# Fitting a minibinder to DinI

A phenylalanine on a helix of DinI, our target from Pasteurellaceae, offered its aromatic ring to a cluster of mostly nonpolar side chains on a 94-residue minibinder. Every structure and binding effect here came from a predictive model, and none was measured.

The target sequence: MTATIDIRIANMQKMEENKFARMMEIVEQRVGEEFPQTIVRVRKSSSISDINVFGLGKEGKKTVAEFMESLFEEGSAFDELNDEYY

The starting binder: DNFTPAELEKLRKKAEKELNKLAAKINKKLKKVKTLKQLRKFVKKVLKIIRKYLKIADKQSPSQKSVLEDVVDMFRFFVLLQAVVVLILIIMNN

Folding the sequences together gives this model.
């Protein structure tokens, strides 16, 4: 049984459609890097934004939430990306 | 414990209404966030709000706690996803 992370994202920030599509590609890539044995699917939604996790056990959603929260801490992978331009 | 399904559904709807209003305010404020520093500060505030609601839920009966935790979790994922969108927008514009 292959684990799956299914992410739906509503365009609430009203990004231009090609930027929104690129944003979804980045999310898919970064989630896939963190959870390499999962099938990651990111889709545009008209009204809701949610995450559905299958095959990672009872704590699967919590684990994904904790990963997403970690993106906003100092020393995160995104801080390292910003620093690459020095 | 001694709460009916109808009473629990009424609690769920009330909690959903409150948190949906808050989510709309958060999303509106997220449109104004332009820097990683602003975003981190804003997300810290949101996480504090989430912890507050989880503490309130922890004080309730087991069936009420379960309902409230479900609603707070839906709110958490919505807000975290919108914050990630803003994070990536900031990075893409740099």
């Amino acid at each position: 049984m292959t684990a799956t992370i299914d992410i739906r994202i509503a365009n609430m920030q009203k990004m231009e459609e090609n930027k929104f599509a690129r944003m979804m590609e980045i999310v898919e890539q970064r989630v896939g890097e963190e959870f390499p044995q999962t099938i990651v699917r990111v889709r545009k939604s008209s009204s809701i934004s949610d995450i559905n996790v299958f095959g990672l056990g009872k704590e699967g959603k919590k684990t994904v939430a904790e990963f997403m929260e970690s993106l906003f801490e100092e020393g995160s992978a995104f801080d390292e990306l910003n620093d690459e331009y020095y | 414990d001694n709460f009916t399904p109808a009473e629990l559904e009424k609690l769920r709807k009330k909690a959903e209404k409150e948190l949906n209003k808050l989510a709309a305010k958060i999303n509106k404020k997220l449109k104004k966030v332009k820097t990683l520093k602003q975003l981190r500060k804003f997300v810290k505030k949101v996480l504090k709000i989430i912890r507050k609601y989880l503490k309130i839920a922890d004080k309730q009966s087991p069936s009420q706690k379960s309902v409230l935790e479900d609603v707070v979790d839906m709110f958490r994922f919505f807000v975290l996803l919108q914050a990630v969108v803003v994070l990536i927008l900031i990075i893409m514009n740099n």

That ring, target F72, met the binder's second and third helices. The third also ran along the target's strands, while the first reached a target loop carrying M12 and Q13.

## The loop and the central patch

We began on the binder's first helix, with N to I at position 27 and L to H at position 30. N27 had touched target M12 and hydrogen-bonded to Q13, which L30 grazed. Scoring the pair suggested essentially unchanged binding. I27 kept M12 and H30 took over the bond, perhaps an even trade.

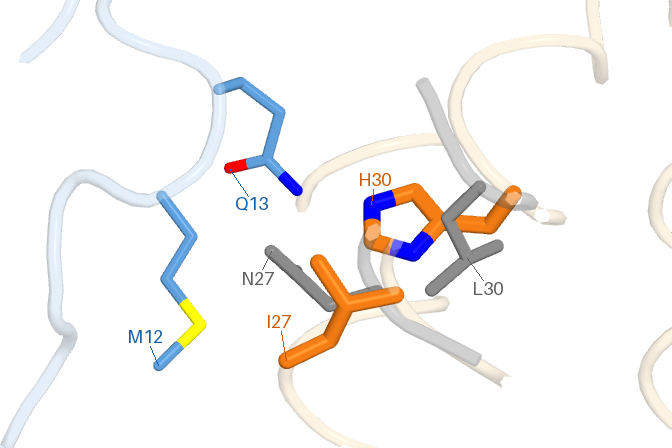
N to I at position 27 and L to H at 30, with old side chains gray, new ones orange, and target M12 and Q13 blue. Here and below, any dashes link polar atoms that lie close in one sampled model; the text counts only contacts that most of the models share.

Next came V to L at position 43 and L to K at position 81. Binder V43 had rested on target F72, and binder L81 among target I7, I51 and M68. With these applied, predicted binding was sharply reduced. No reliable pose emerged. Burying lysine's charge was a plausible cause, though neither change was tested alone.

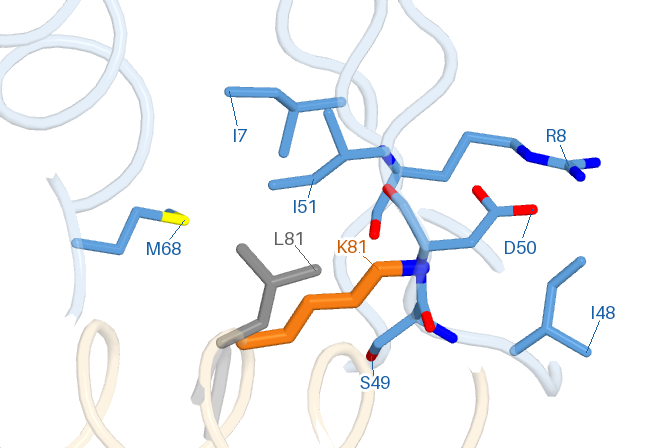
L to K at position 81, laid onto the earlier pose, near target I7, I51 and M68.

L to M at position 36 altered a second-helix residue without a lasting target contact. Per the model, binding moved neither up nor down. Methionine found no steady partner either, so we kept the starting design.

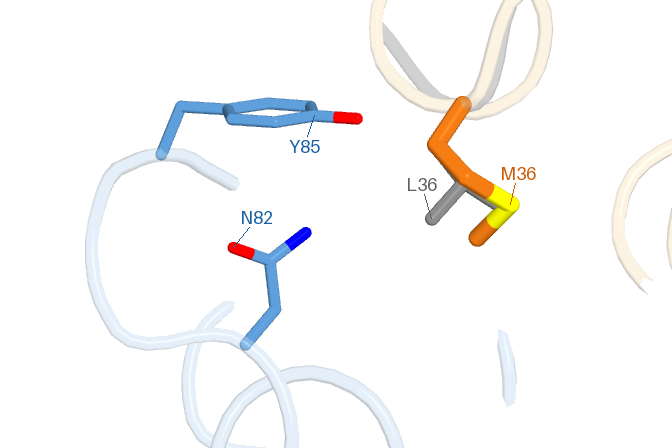
L to M at position 36, with target N82 and Y85.

Then came L to N at position 30, beside target Q13, and F to M at position 78, where the ring lay on target S49. The interface was predicted to become neither stronger nor weaker. N30 settled against Q13 while M78 only brushed S49, suggesting the ring was dispensable.

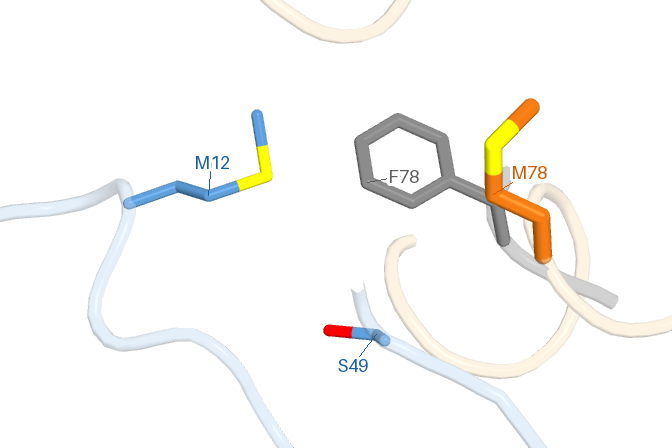
F to M at position 78, with target M12 and S49.

## Between strand and helix

F to L at position 77 changed a third-helix residue lying between I51 on a target strand and K61 and A65 on a target helix. In this model, it appeared to leave the binder better at binding. Leucine kept those partners and added target V64, while binder D70 formed a salt bridge with K61. Its shape probably let the helix seat more comfortably. This became the best design so far.

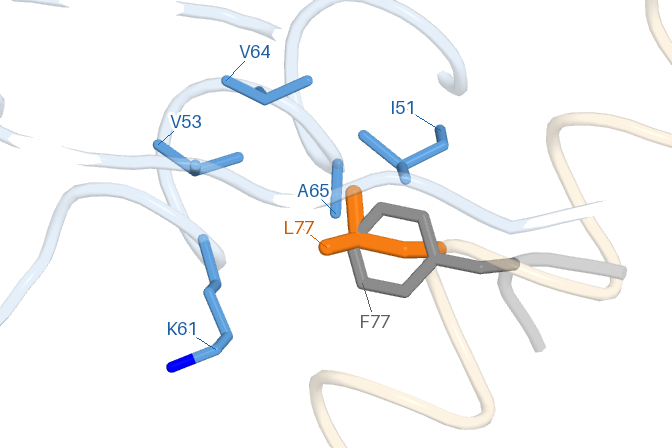
F to L at position 77, with target I51, K61, V64 and A65.

The next variant combined L to F at position 77, in that same groove, with N to H at position 94, the binder's tip, which skimmed target N82 and Y86. It was a weaker predicted binder than the best design so far. The V64 contact and K61 salt bridge vanished, and H94 hardly reached the target, pointing to the restored ring.

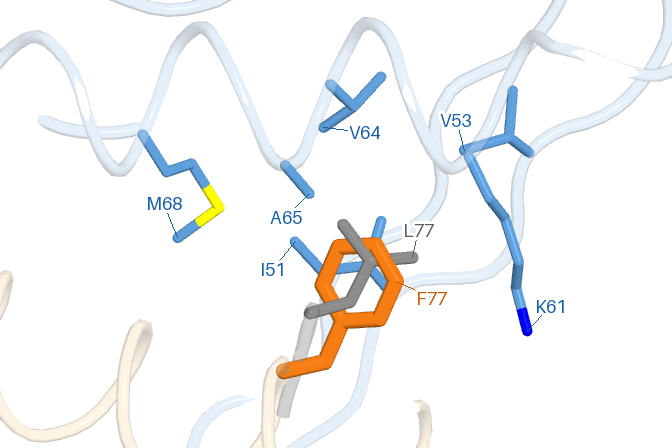
L to F at position 77, with target I51, K61 and V64.

V to K at position 43, against target F72, came with L to G at position 81, against target I7, I9 and I51. Scoring suggested far poorer binding. The model could not place the binder with confidence. A charge beside the ring, a cavity left by glycine or a loosened helix could each have contributed.

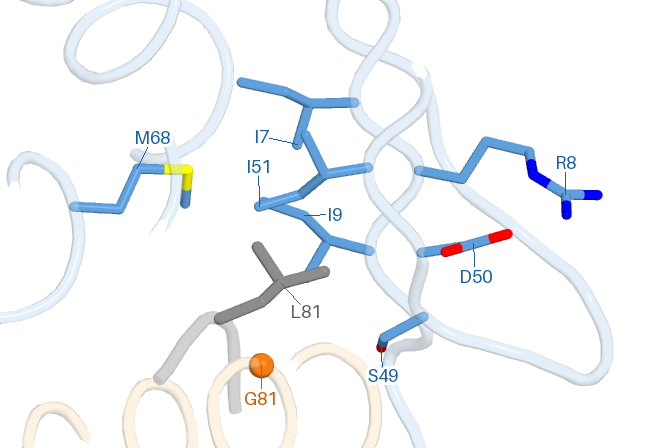
L to G at position 81, with target I7, I9 and I51.

We then had R to V at position 40 and L to F at position 81. R40 had bonded to the target's F72 backbone and paired with its D79; binder L81 sat among the target's isoleucines. With both applied, computed binding was greatly reduced. V40 made no steady contact, and F81 lay against target I7, I51 and M68. Lost polar bonds or crowding might have been responsible.

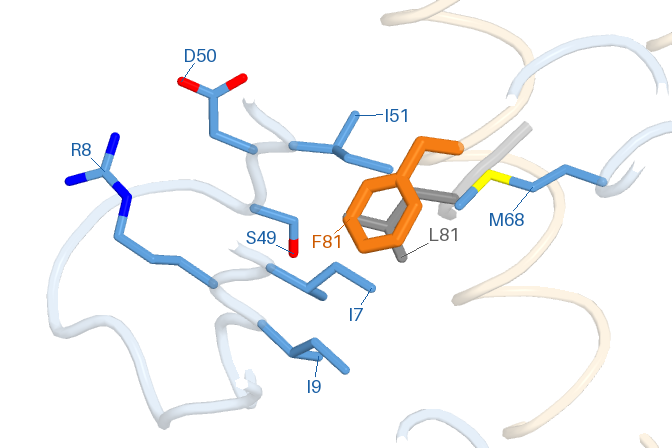
L to F at position 81, with target I7, I51 and M68.

R to I at position 40 replaced that same arginine, alongside L to F at position 77, by target V64. Per the model, binding moved downward. I40 touched target F72 but could not make arginine's bonds, and F77 again lost V64, so both probably cost something.

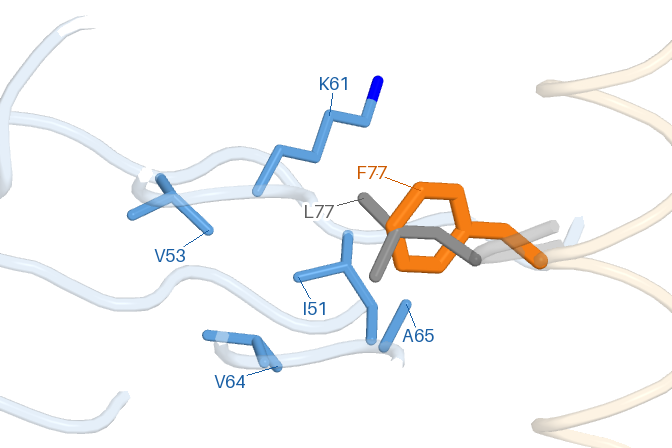
L to F at position 77, with target I51, V64 and A65.

L to Y at position 77, in the groove, was paired with N to Q at position 94, at the loosely engaged tip. The interface was expected to become neither stronger nor weaker. Y77 held target K61 and A65 but lost I51 and V64. The contacts did not explain this tolerance, which warned against blaming ring size alone. We kept leucine.

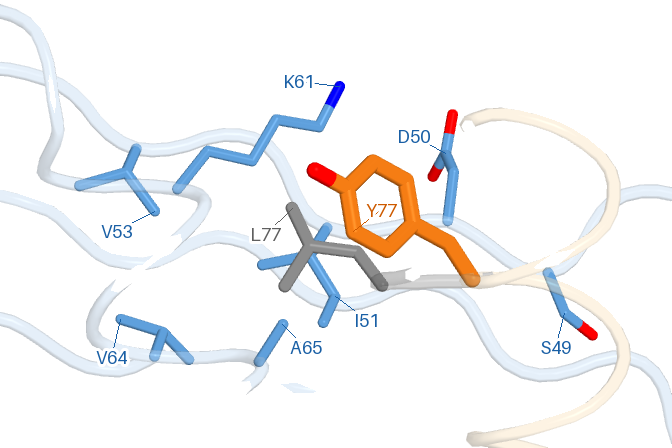
L to Y at position 77, with target I51, K61 and A65.

## The far end of the third helix

L to V at position 87 shortened a side chain resting on target F72 and F78. This variant was a weaker predicted binder. Valine still reached both rings, but binder V84 lost target L71, so the packing had probably slackened.

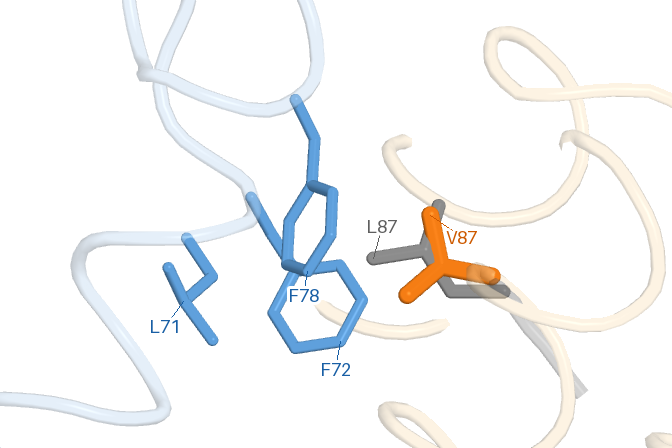
L to V at position 87, with target L71, F72 and F78.

Further along came I to L at position 91 and M to E at position 92. I91 had touched target F78, N82 and Y85, and M92 target K19, R22 and M23. Scoring suggested poorer binding. L91 retained only F78, and E92 merely grazed target R22 and I26. Despite its positive charges, this surface seemed to prefer nonpolar packing. Neither change was kept.

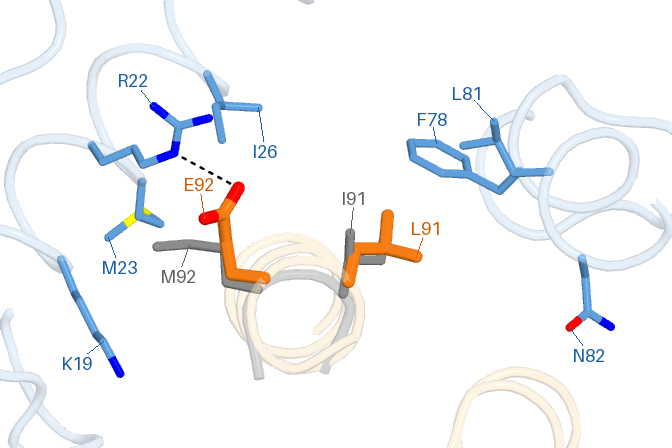
I to L at position 91 and M to E at 92, with target R22, M23 and F78.

## The polar rim

K to L at position 31 came with M to Q at position 74. K31 had skimmed target M12 and Q13, and M74 had leaned on target K61. With these applied, predicted binding was enhanced. L31 lay against Q13, while Q74 hydrogen-bonded to K61 and the target's I51 backbone. An amide could suit an exposed strand edge, though either change might have helped. Both were carried forward.

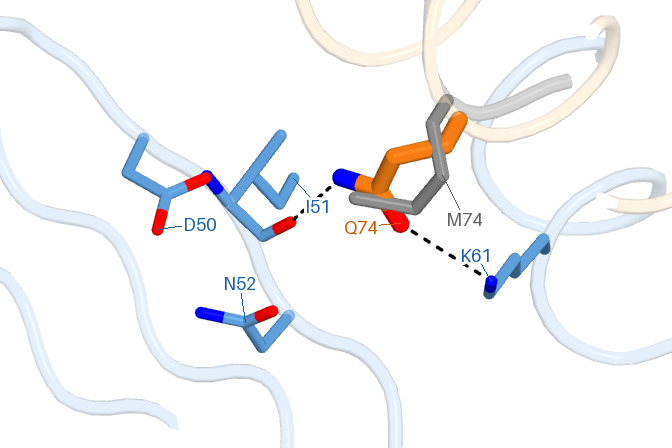
M to Q at position 74, with target I51 and K61.

L to F at position 31 then enlarged the residue against target Q13. Per the model, binding moved neither up nor down. F31 kept that contact and added a backbone hydrogen bond, apparently worth little, and leucine stayed.

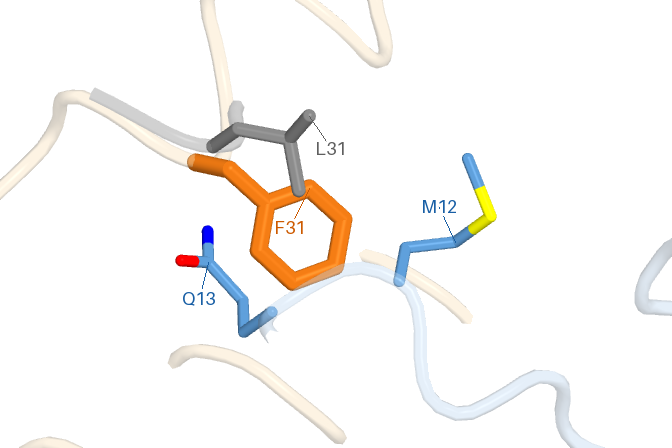
L to F at position 31, with target M12 and Q13.

Next were L to Y at position 54, which lacked a steady partner, and A to M at position 83, on target F72. The interface was predicted to become stronger. M83 stayed on the ring, perhaps covering it more fully, while Y54 brushed target K62 and binder D73 gained a salt bridge to that lysine. The credit could not be divided, and both entered the best design so far.

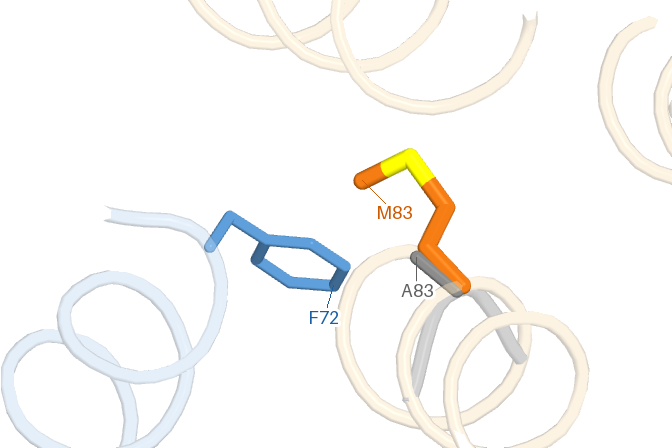
A to M at position 83, with target F72.

L to E at position 47 changed a second-helix residue lying on target E69. In this model, it appeared to leave the binder no better or worse. Like charges now sat close together, possibly screened by water. We retained leucine.

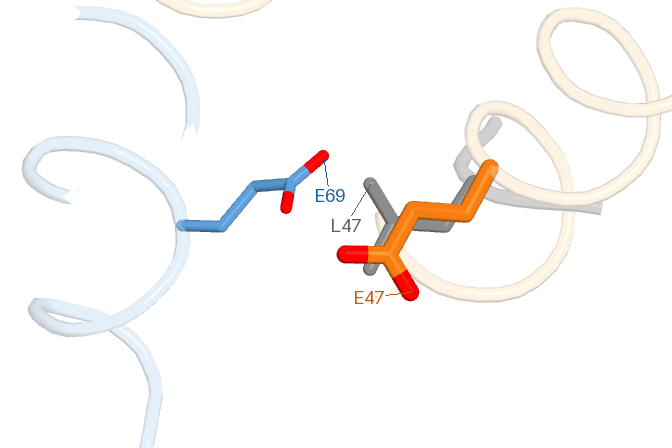
L to E at position 47, with target E69.

## Along the target's central helix

R to H at position 40 accompanied L to I at position 77. R40 by now bonded to target E74 and the F72 backbone, and L77 still filled the groove. The variant was a weaker predicted binder. H40 lost those bonds, I77 lost target V64, and binder D70 left target K61. Histidine's short reach or isoleucine's branching near the backbone might have explained it.

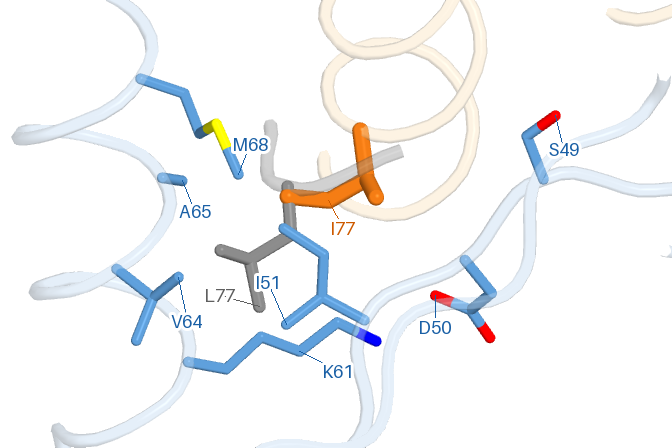
L to I at position 77, with target D50, I51 and V64.

L to F at position 77, against target V64, was then joined by N to R at position 93, which had hydrogen-bonded to target K19. Scoring suggested much poorer binding. F77 gave up V64, R93 found no stable partner, and the K61 salt bridge broke. The losses probably added together.

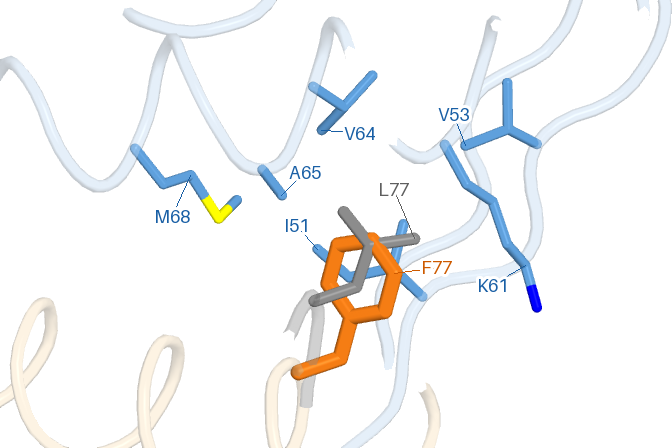
L to F at position 77, with target K61, V64 and M68.

E to D at position 69, which grazed target K62, came with L to S at position 80, which lay on target A65, M68 and E69. With these applied, computed binding was roughly maintained. Binder D69 had no steady contact, but S80 kept M68 and hydrogen-bonded to target E69, perhaps offsetting lost packing. Neither change was adopted.

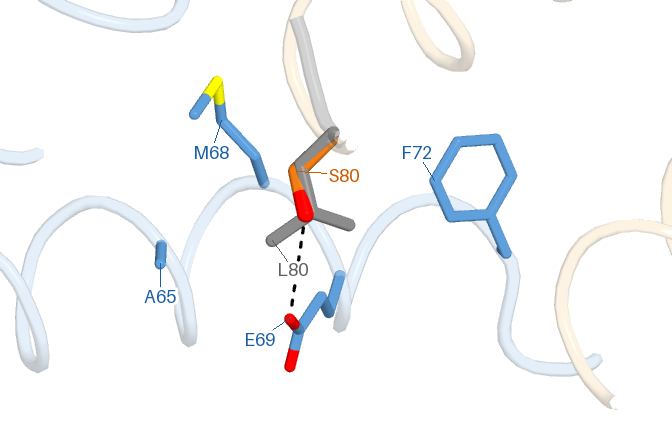
L to S at position 80, with target A65, M68 and E69.

## The whole interface

The best design overall carried L31, Y54, Q74, L77 and M83, and was predicted to bind far better than the start.

Its sequence: DNFTPAELEKLRKKAEKELNKLAAKINKKLLKVKTLKQLRKFVKKVLKIIRKYYKIADKQSPSQKSVLEDVVDQFRLFVLLQMVVVLILIIMNN

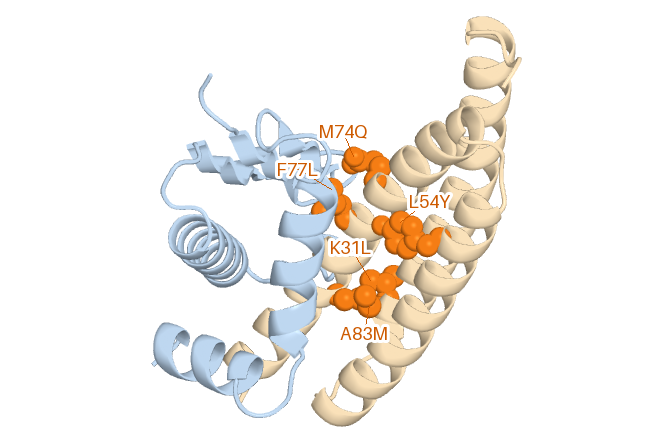
The final complex, with the target pale blue, the binder pale orange, and side chains differing from the start as orange spheres.

So what did DinI want? The predictions favored a nonpolar core on the binder, with leucine at 77 between target I51 and V64 and leucine at 87 on target F72, each supported by an isolated change. Paired changes suggested keeping leucine at 81 against the target's strands, valine at 43 and methionine at 83 around F72, and isoleucine at 91 and methionine at 92 further along.

Around that core, they favored polar partners: binder R40 for the target's F72 backbone and E74, binder Q74 for its I51 backbone, and binder D70 and D73 for its K61 and K62. They disfavored variants that put charge or glycine into the core, shortened position 87, removed R40, or placed phenylalanine at 77 or 81.